Student: The target is a hydrolase from Actinomycetes.

Target sequence: MFWSCATCGVEHDATPEVCSICADERQWVPREGQLWTTLEQLAADGMRSQTEFLEEGLIAVGATPRFGIGQQAKLVVTGAGNLLWDPCGFLDDAAVAAVAARGPVIGIAASHPHMFGAQVEWSRRLGDVPVYVNAADAEWVRRPDPVIQHWSGTLQLADGLTLVQVGGHFPGNAVAHWGDGADG

Starting minibinder: HYRNYRGSRVLFLVYAAALVPAKYPDIKLSEEDADRMVELFRRGEYARLGELIDRVDREFAERIRRAQ

Tutor: Every complex we discuss is modeled, and every binding outcome is a prediction drawn from those models.

Student: What does N4R/V10L do? In the binder's first strand, N4 grazes the target's E55, and in its second, V10 packs against the target's V175.

Tutor: Predicted binding is stronger, making this the best design so far. R4 forms salt bridges with the target's E55 and D180, while L10 reaches the target's H177 as well as V175. Charge pairing and fuller packing could each help.

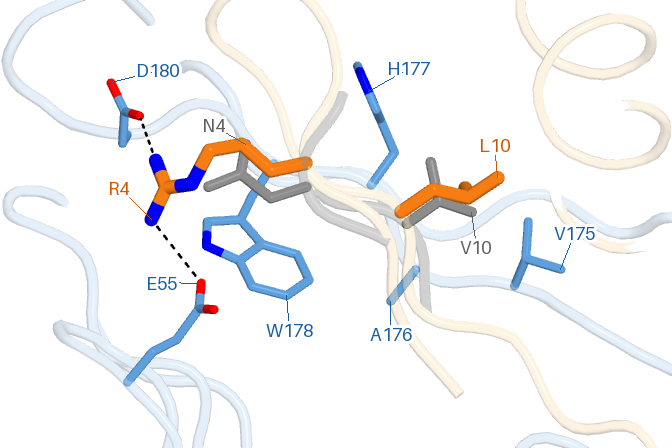
N4R/V10L near the target's E55, V175, H177 and D180, with old side chains gray, new ones orange and target residues blue. The close-ups each come from a single predicted structure, whose polar contacts are dashed; the text counts only contacts that most of the models share.

Student: What about G7Q/G50V on top of that? The binder's loop residue G7 makes a backbone hydrogen bond with the target's D180, and G50, in the third helix, skims the target's V166 to G168.

Tutor: This mutant scores far below the best design so far. Q7 loses the backbone bond, and V50 presses against the target's G168. Glycine may allow a tight turn or close approach, but either mutation could be responsible.

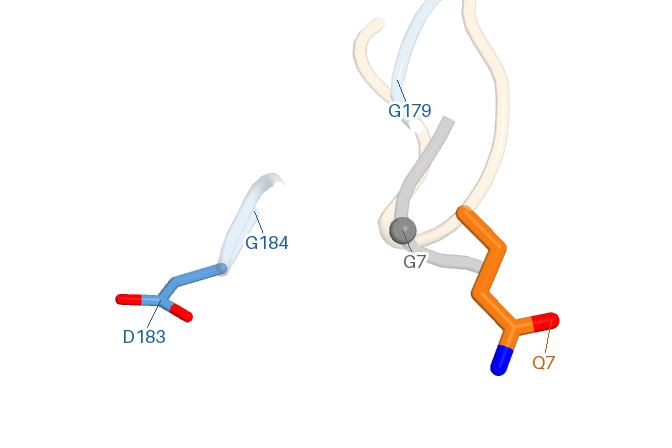
G7Q beside the target's G179, D183 and G184.

Student: And R9L/F12V, in the second strand? The binder's R9 has a salt bridge to the target's E55 and hydrogen bonds to the backbone of E56 and W178. The binder's F12 rests on the target's V175.

Tutor: It is less likely to bind, by the model. The binder shifts, and neither new residue keeps a steady contact. Losing arginine's charge or phenylalanine's bulk might loosen the strand.

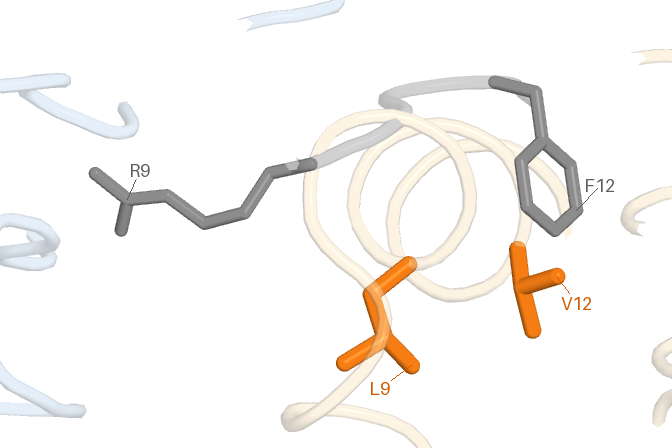
R9L/F12V with the two binders overlaid and no target residue close enough to draw.

Student: How does Y15E/A18E/A61L fare? In the binder's first helix, Y15 lies against the target's I69, H112, H114 and M115. Neither A18 nor the third helix's A61 has a steady partner.

Tutor: It scores above the best design so far and replaces it. E15 hydrogen-bonds to the target's H112, H114 and H169, E18 pairs with the target's K74, and L61 packs on its R26 and W28. Carboxylates suit histidine and lysine partners, and leucine suits an aromatic face, though no mutation can take sole credit.

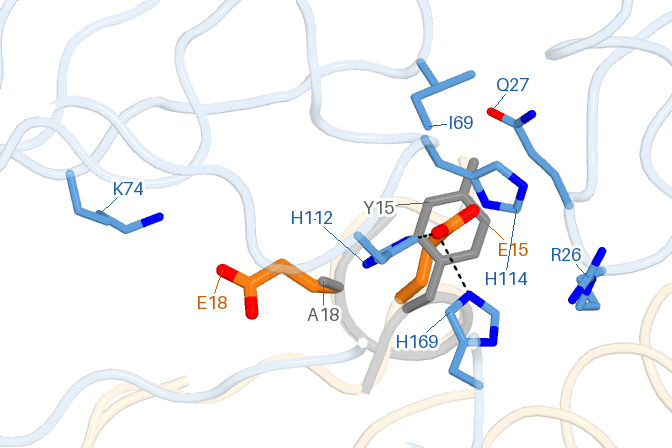
Y15E/A18E among the target's I69, K74, H112, H114 and H169.

Student: What happens with V14L? That binder loop residue has no lasting contact with the target.

Tutor: Predicted binding is much weaker. L14 finds no partner either, and the binder's R4 loses its bridge to the target's E55. The contacts don't explain so large a drop; perhaps leucine disturbs the loop's shape.

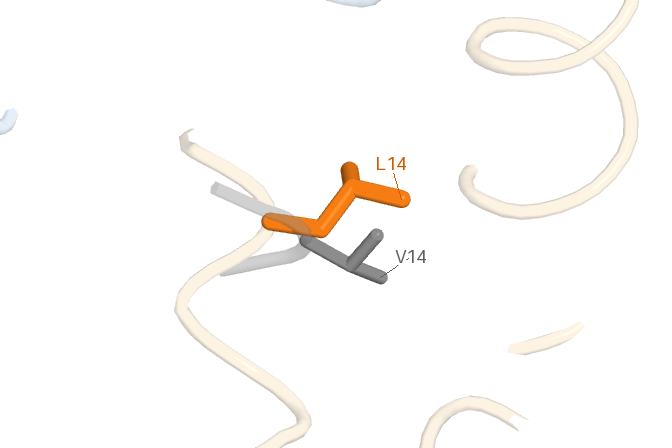
V14L, with no target residue near enough to show.

Student: And G50R? The binder's G50 lightly brushes the target's loop from V166 to H169.

Tutor: By the model, it is far less likely to bind. R50 packs on the target's G167, while the binder's distant Y5 loses the target's H177. With this mutation isolated, I infer that the helix sits too close to the loop for a bulky side chain.

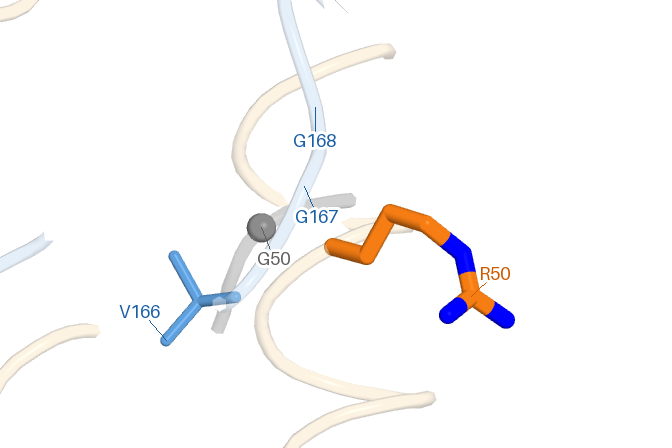
G50R against the target's V166, G167 and G168.

Student: What about L10V/L19M? The binder's L10 touches the target's V175 and H177. Its L19, in the first helix, packs on the target's I69, Q71 and M115 and makes a backbone bond to R66.

Tutor: It scores about level, so we keep the leucines. V10 touches only V175, and M19 retains all of L19's partners. Both sites seem to tolerate a similar hydrophobic residue, hinting that N4R mattered more than V10L earlier.

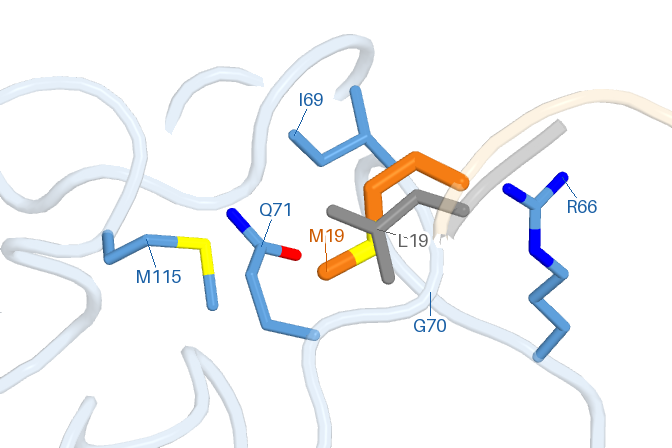
L19M near the target's R66, I69, Q71 and M115.

Student: How about R6Y/R9Y/L13F? The binder's R6 grazes the target's G184, R9 now bridges to both E55 and D180, and the binder's loop residue L13 leans on the target's M115.

Tutor: This one falls far below the best design so far. Y6 just brushes the target's D183, and F13 adds packing on its H112. Y9 keeps the backbone bond to the target's W178 and hydrogen-bonds to E55, but cannot form salt bridges. The lost charge is a plausible cause, though the other mutations may contribute.

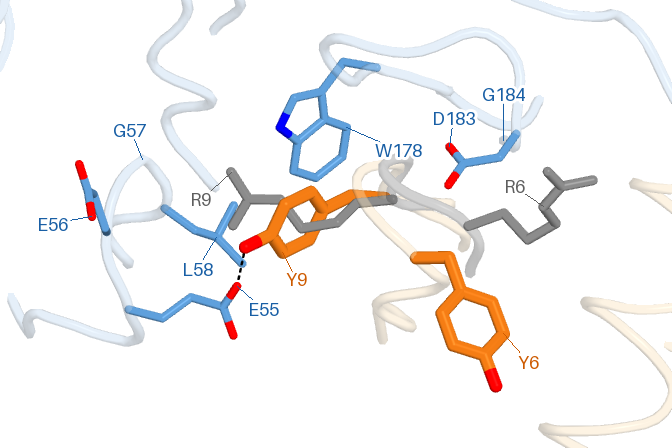
R6Y/R9Y near the target's E55, E56, W178, D183 and G184.

Student: What does V20A do? V20, in the binder's first helix, makes no steady target contact.

Tutor: The mutant is more likely to bind, by the model, and becomes the best design so far. A20 packs on the target's W28, which the binder's E15 and L19 now reach too, while its P21 and Q68 let go. The smaller side chain probably lets the tryptophan settle against the helix.

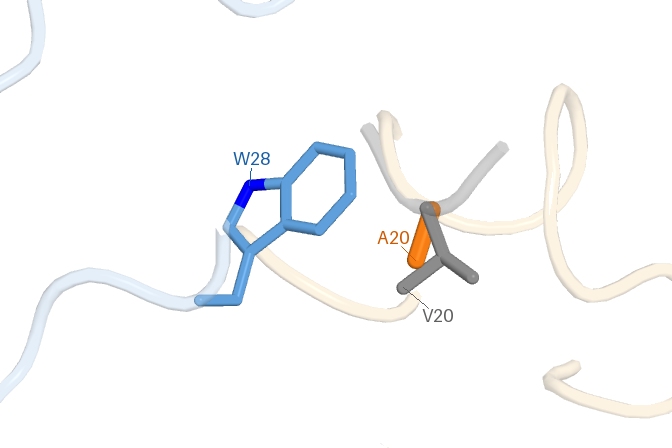
V20A next to the target's W28.

Student: And G50V/E51A? The binder's G50 still skims the target's V166 to H169, and its neighbor E51 has only slight contact with G168.

Tutor: Predicted binding is far weaker. V50 packs on the target's V166, G167 and G168, A51 has no steady partner, and the binder's E15 loses the target's W28. Every mutant replacing G50 has dropped sharply, so the added contacts probably reflect crowding.

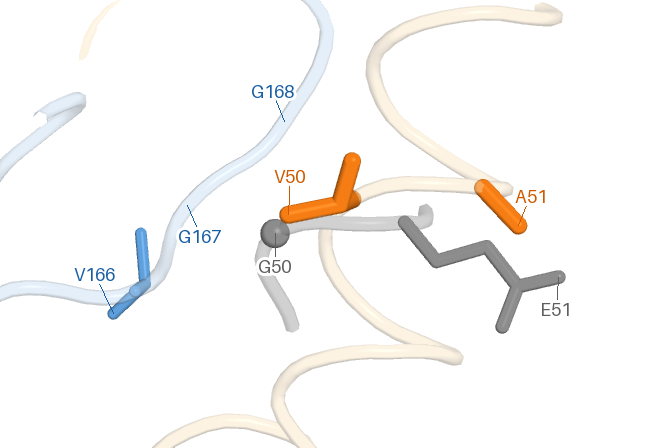
G50V/E51A alongside the target's V166, G167 and G168.

Student: What about Y2F, in the binder's first strand? Y2 lies on the target's E55 and L58.

Tutor: Predicted binding is essentially unchanged, and Y2 stays. F2 keeps both contacts and adds the target's L54. The ring seems to do the work, with little need for the hydroxyl.

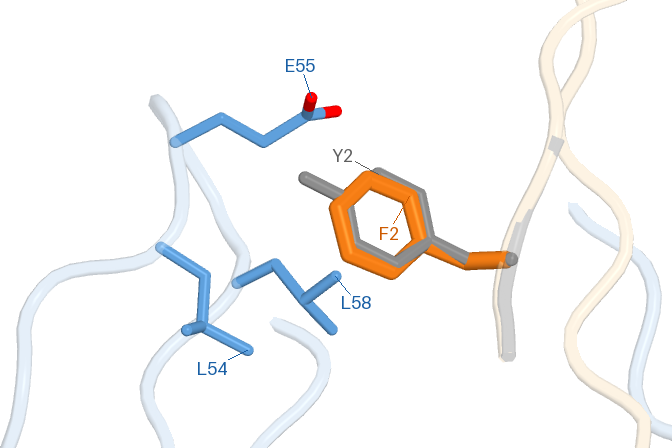
Y2F by the target's L54, E55 and L58.

Student: What of R9F alone? The binder's R9 holds the target's E55 by a salt bridge, bonds to the backbone of E56 and W178, and packs on W178.

Tutor: It scores far below the best design so far. F9 has no steady contact, the binder moves, and its Y2 and R4 lose the target's E55. Together with the leucine and tyrosine mutants, this suggests that arginine's charge and hydrogen bonds anchor the strand in a way bulk cannot.

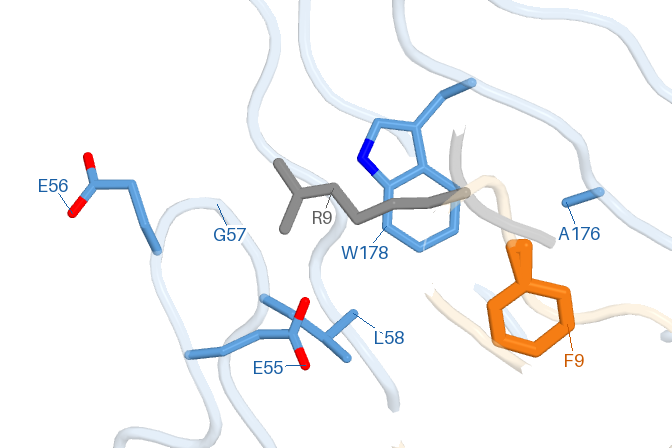
R9F with the target's E55, E56, L58 and W178.

Student: And I53A? I53, in the binder's third helix, only just reaches the target's N173.

Tutor: The model makes it less likely to bind. A53 loses that faint touch, which hardly explains the result. Isoleucine may support the binder's own core.

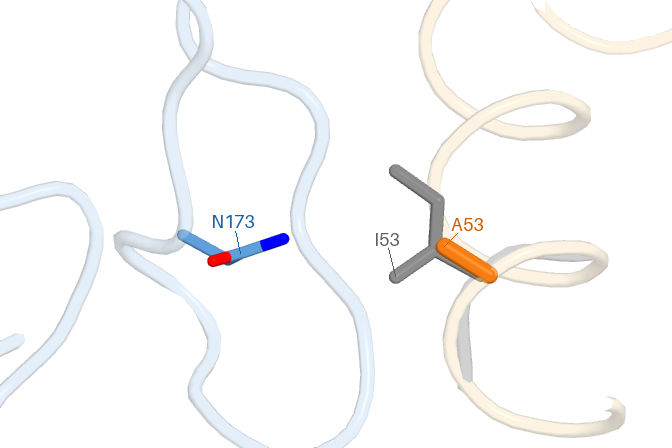
I53A near the target's N173.

Student: How does L11A/D54E fare? The binder's L11, in the second strand, packs on the target's K74, W85 and W178, with a backbone bond to A176. D54, in the third helix, rests on the target's G168 and H169.

Tutor: Predicted binding is weaker. A11 keeps the backbone bond and both tryptophans but loses K74, while E54 retains D54's partners. The binder's E15 and L19 also leave the target's W28. An underfilled pocket at position 11 is a reasonable guess, although the longer glutamate could matter too.

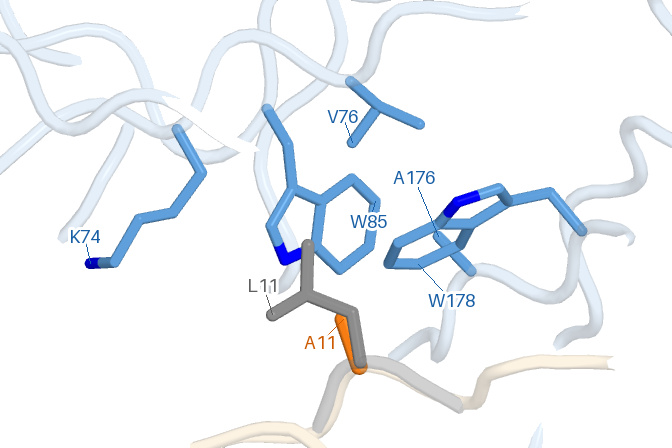
L11A among the target's K74, W85, A176 and W178.

Student: What about E15D/Y24F? The binder's E15 hydrogen-bonds to the target's W28, H112 and H114, and its loop residue Y24 packs on W28.

Tutor: It scores below the best design so far. D15 keeps the histidine bonds, but neither it nor F24 holds the target's W28, and the binder's I64 loses it too. Aspartate may be too short to span these partners, or tyrosine's hydroxyl may help position the loop.

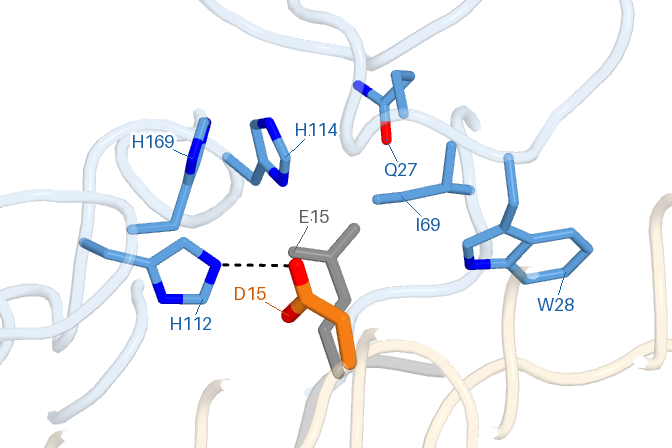
E15D near the target's W28, H112 and H114.

Student: Which design is best overall?

Tutor: The one carrying N4R/V10L/Y15E/A18E/V20A/A61L. Its predicted binding is far stronger than the starting design's, and its interface is modeled with confidence.

Final sequence: HYRRYRGSRLLFLVEAAELAPAKYPDIKLSEEDADRMVELFRRGEYARLGELIDRVDREFLERIRRAQ

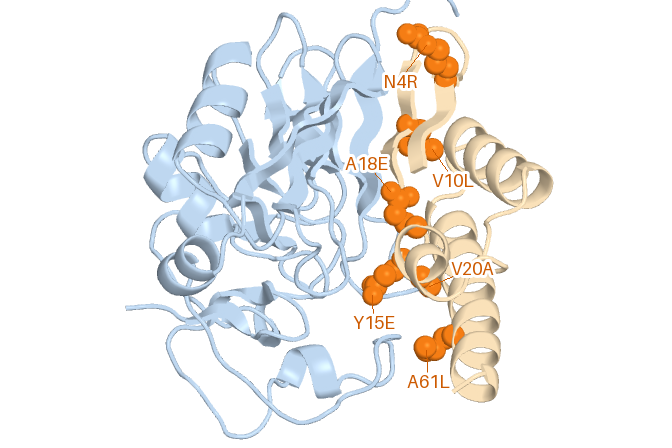
The final complex, with the target pale blue, the binder pale orange and side chains that differ from the start as orange spheres.

Student: So what does this target want from a binder?

Tutor: The predictions favor a binder strand paired, backbone to backbone, with the target's A176 and W178. Arginines at binder positions 4 and 9 meet the target's E55, with the clearest evidence for R9. Hydrophobic side chains at 10 to 12 cover the target's V175, W85 and W178, and either aromatic ring tried at 2 suits its L58.

In the binder's first helix, they favor glutamate at 15 for the target's H112, H114 and W28, glutamate at 18 for its K74, and leucine or methionine at 19. A small residue at 20 appears to let the target's W28 nestle among the binder's L19, Y24, L61 and I64.

They disfavor replacing R9 with an uncharged residue, adding bulk at G50, swapping V14 for leucine or trimming I53. Shortening L11 or E15 and replacing G7 also look risky, though those changes came with other mutations. Extra contacts alone do not ensure stronger predicted binding, and binder residues that scarcely meet the target can still matter.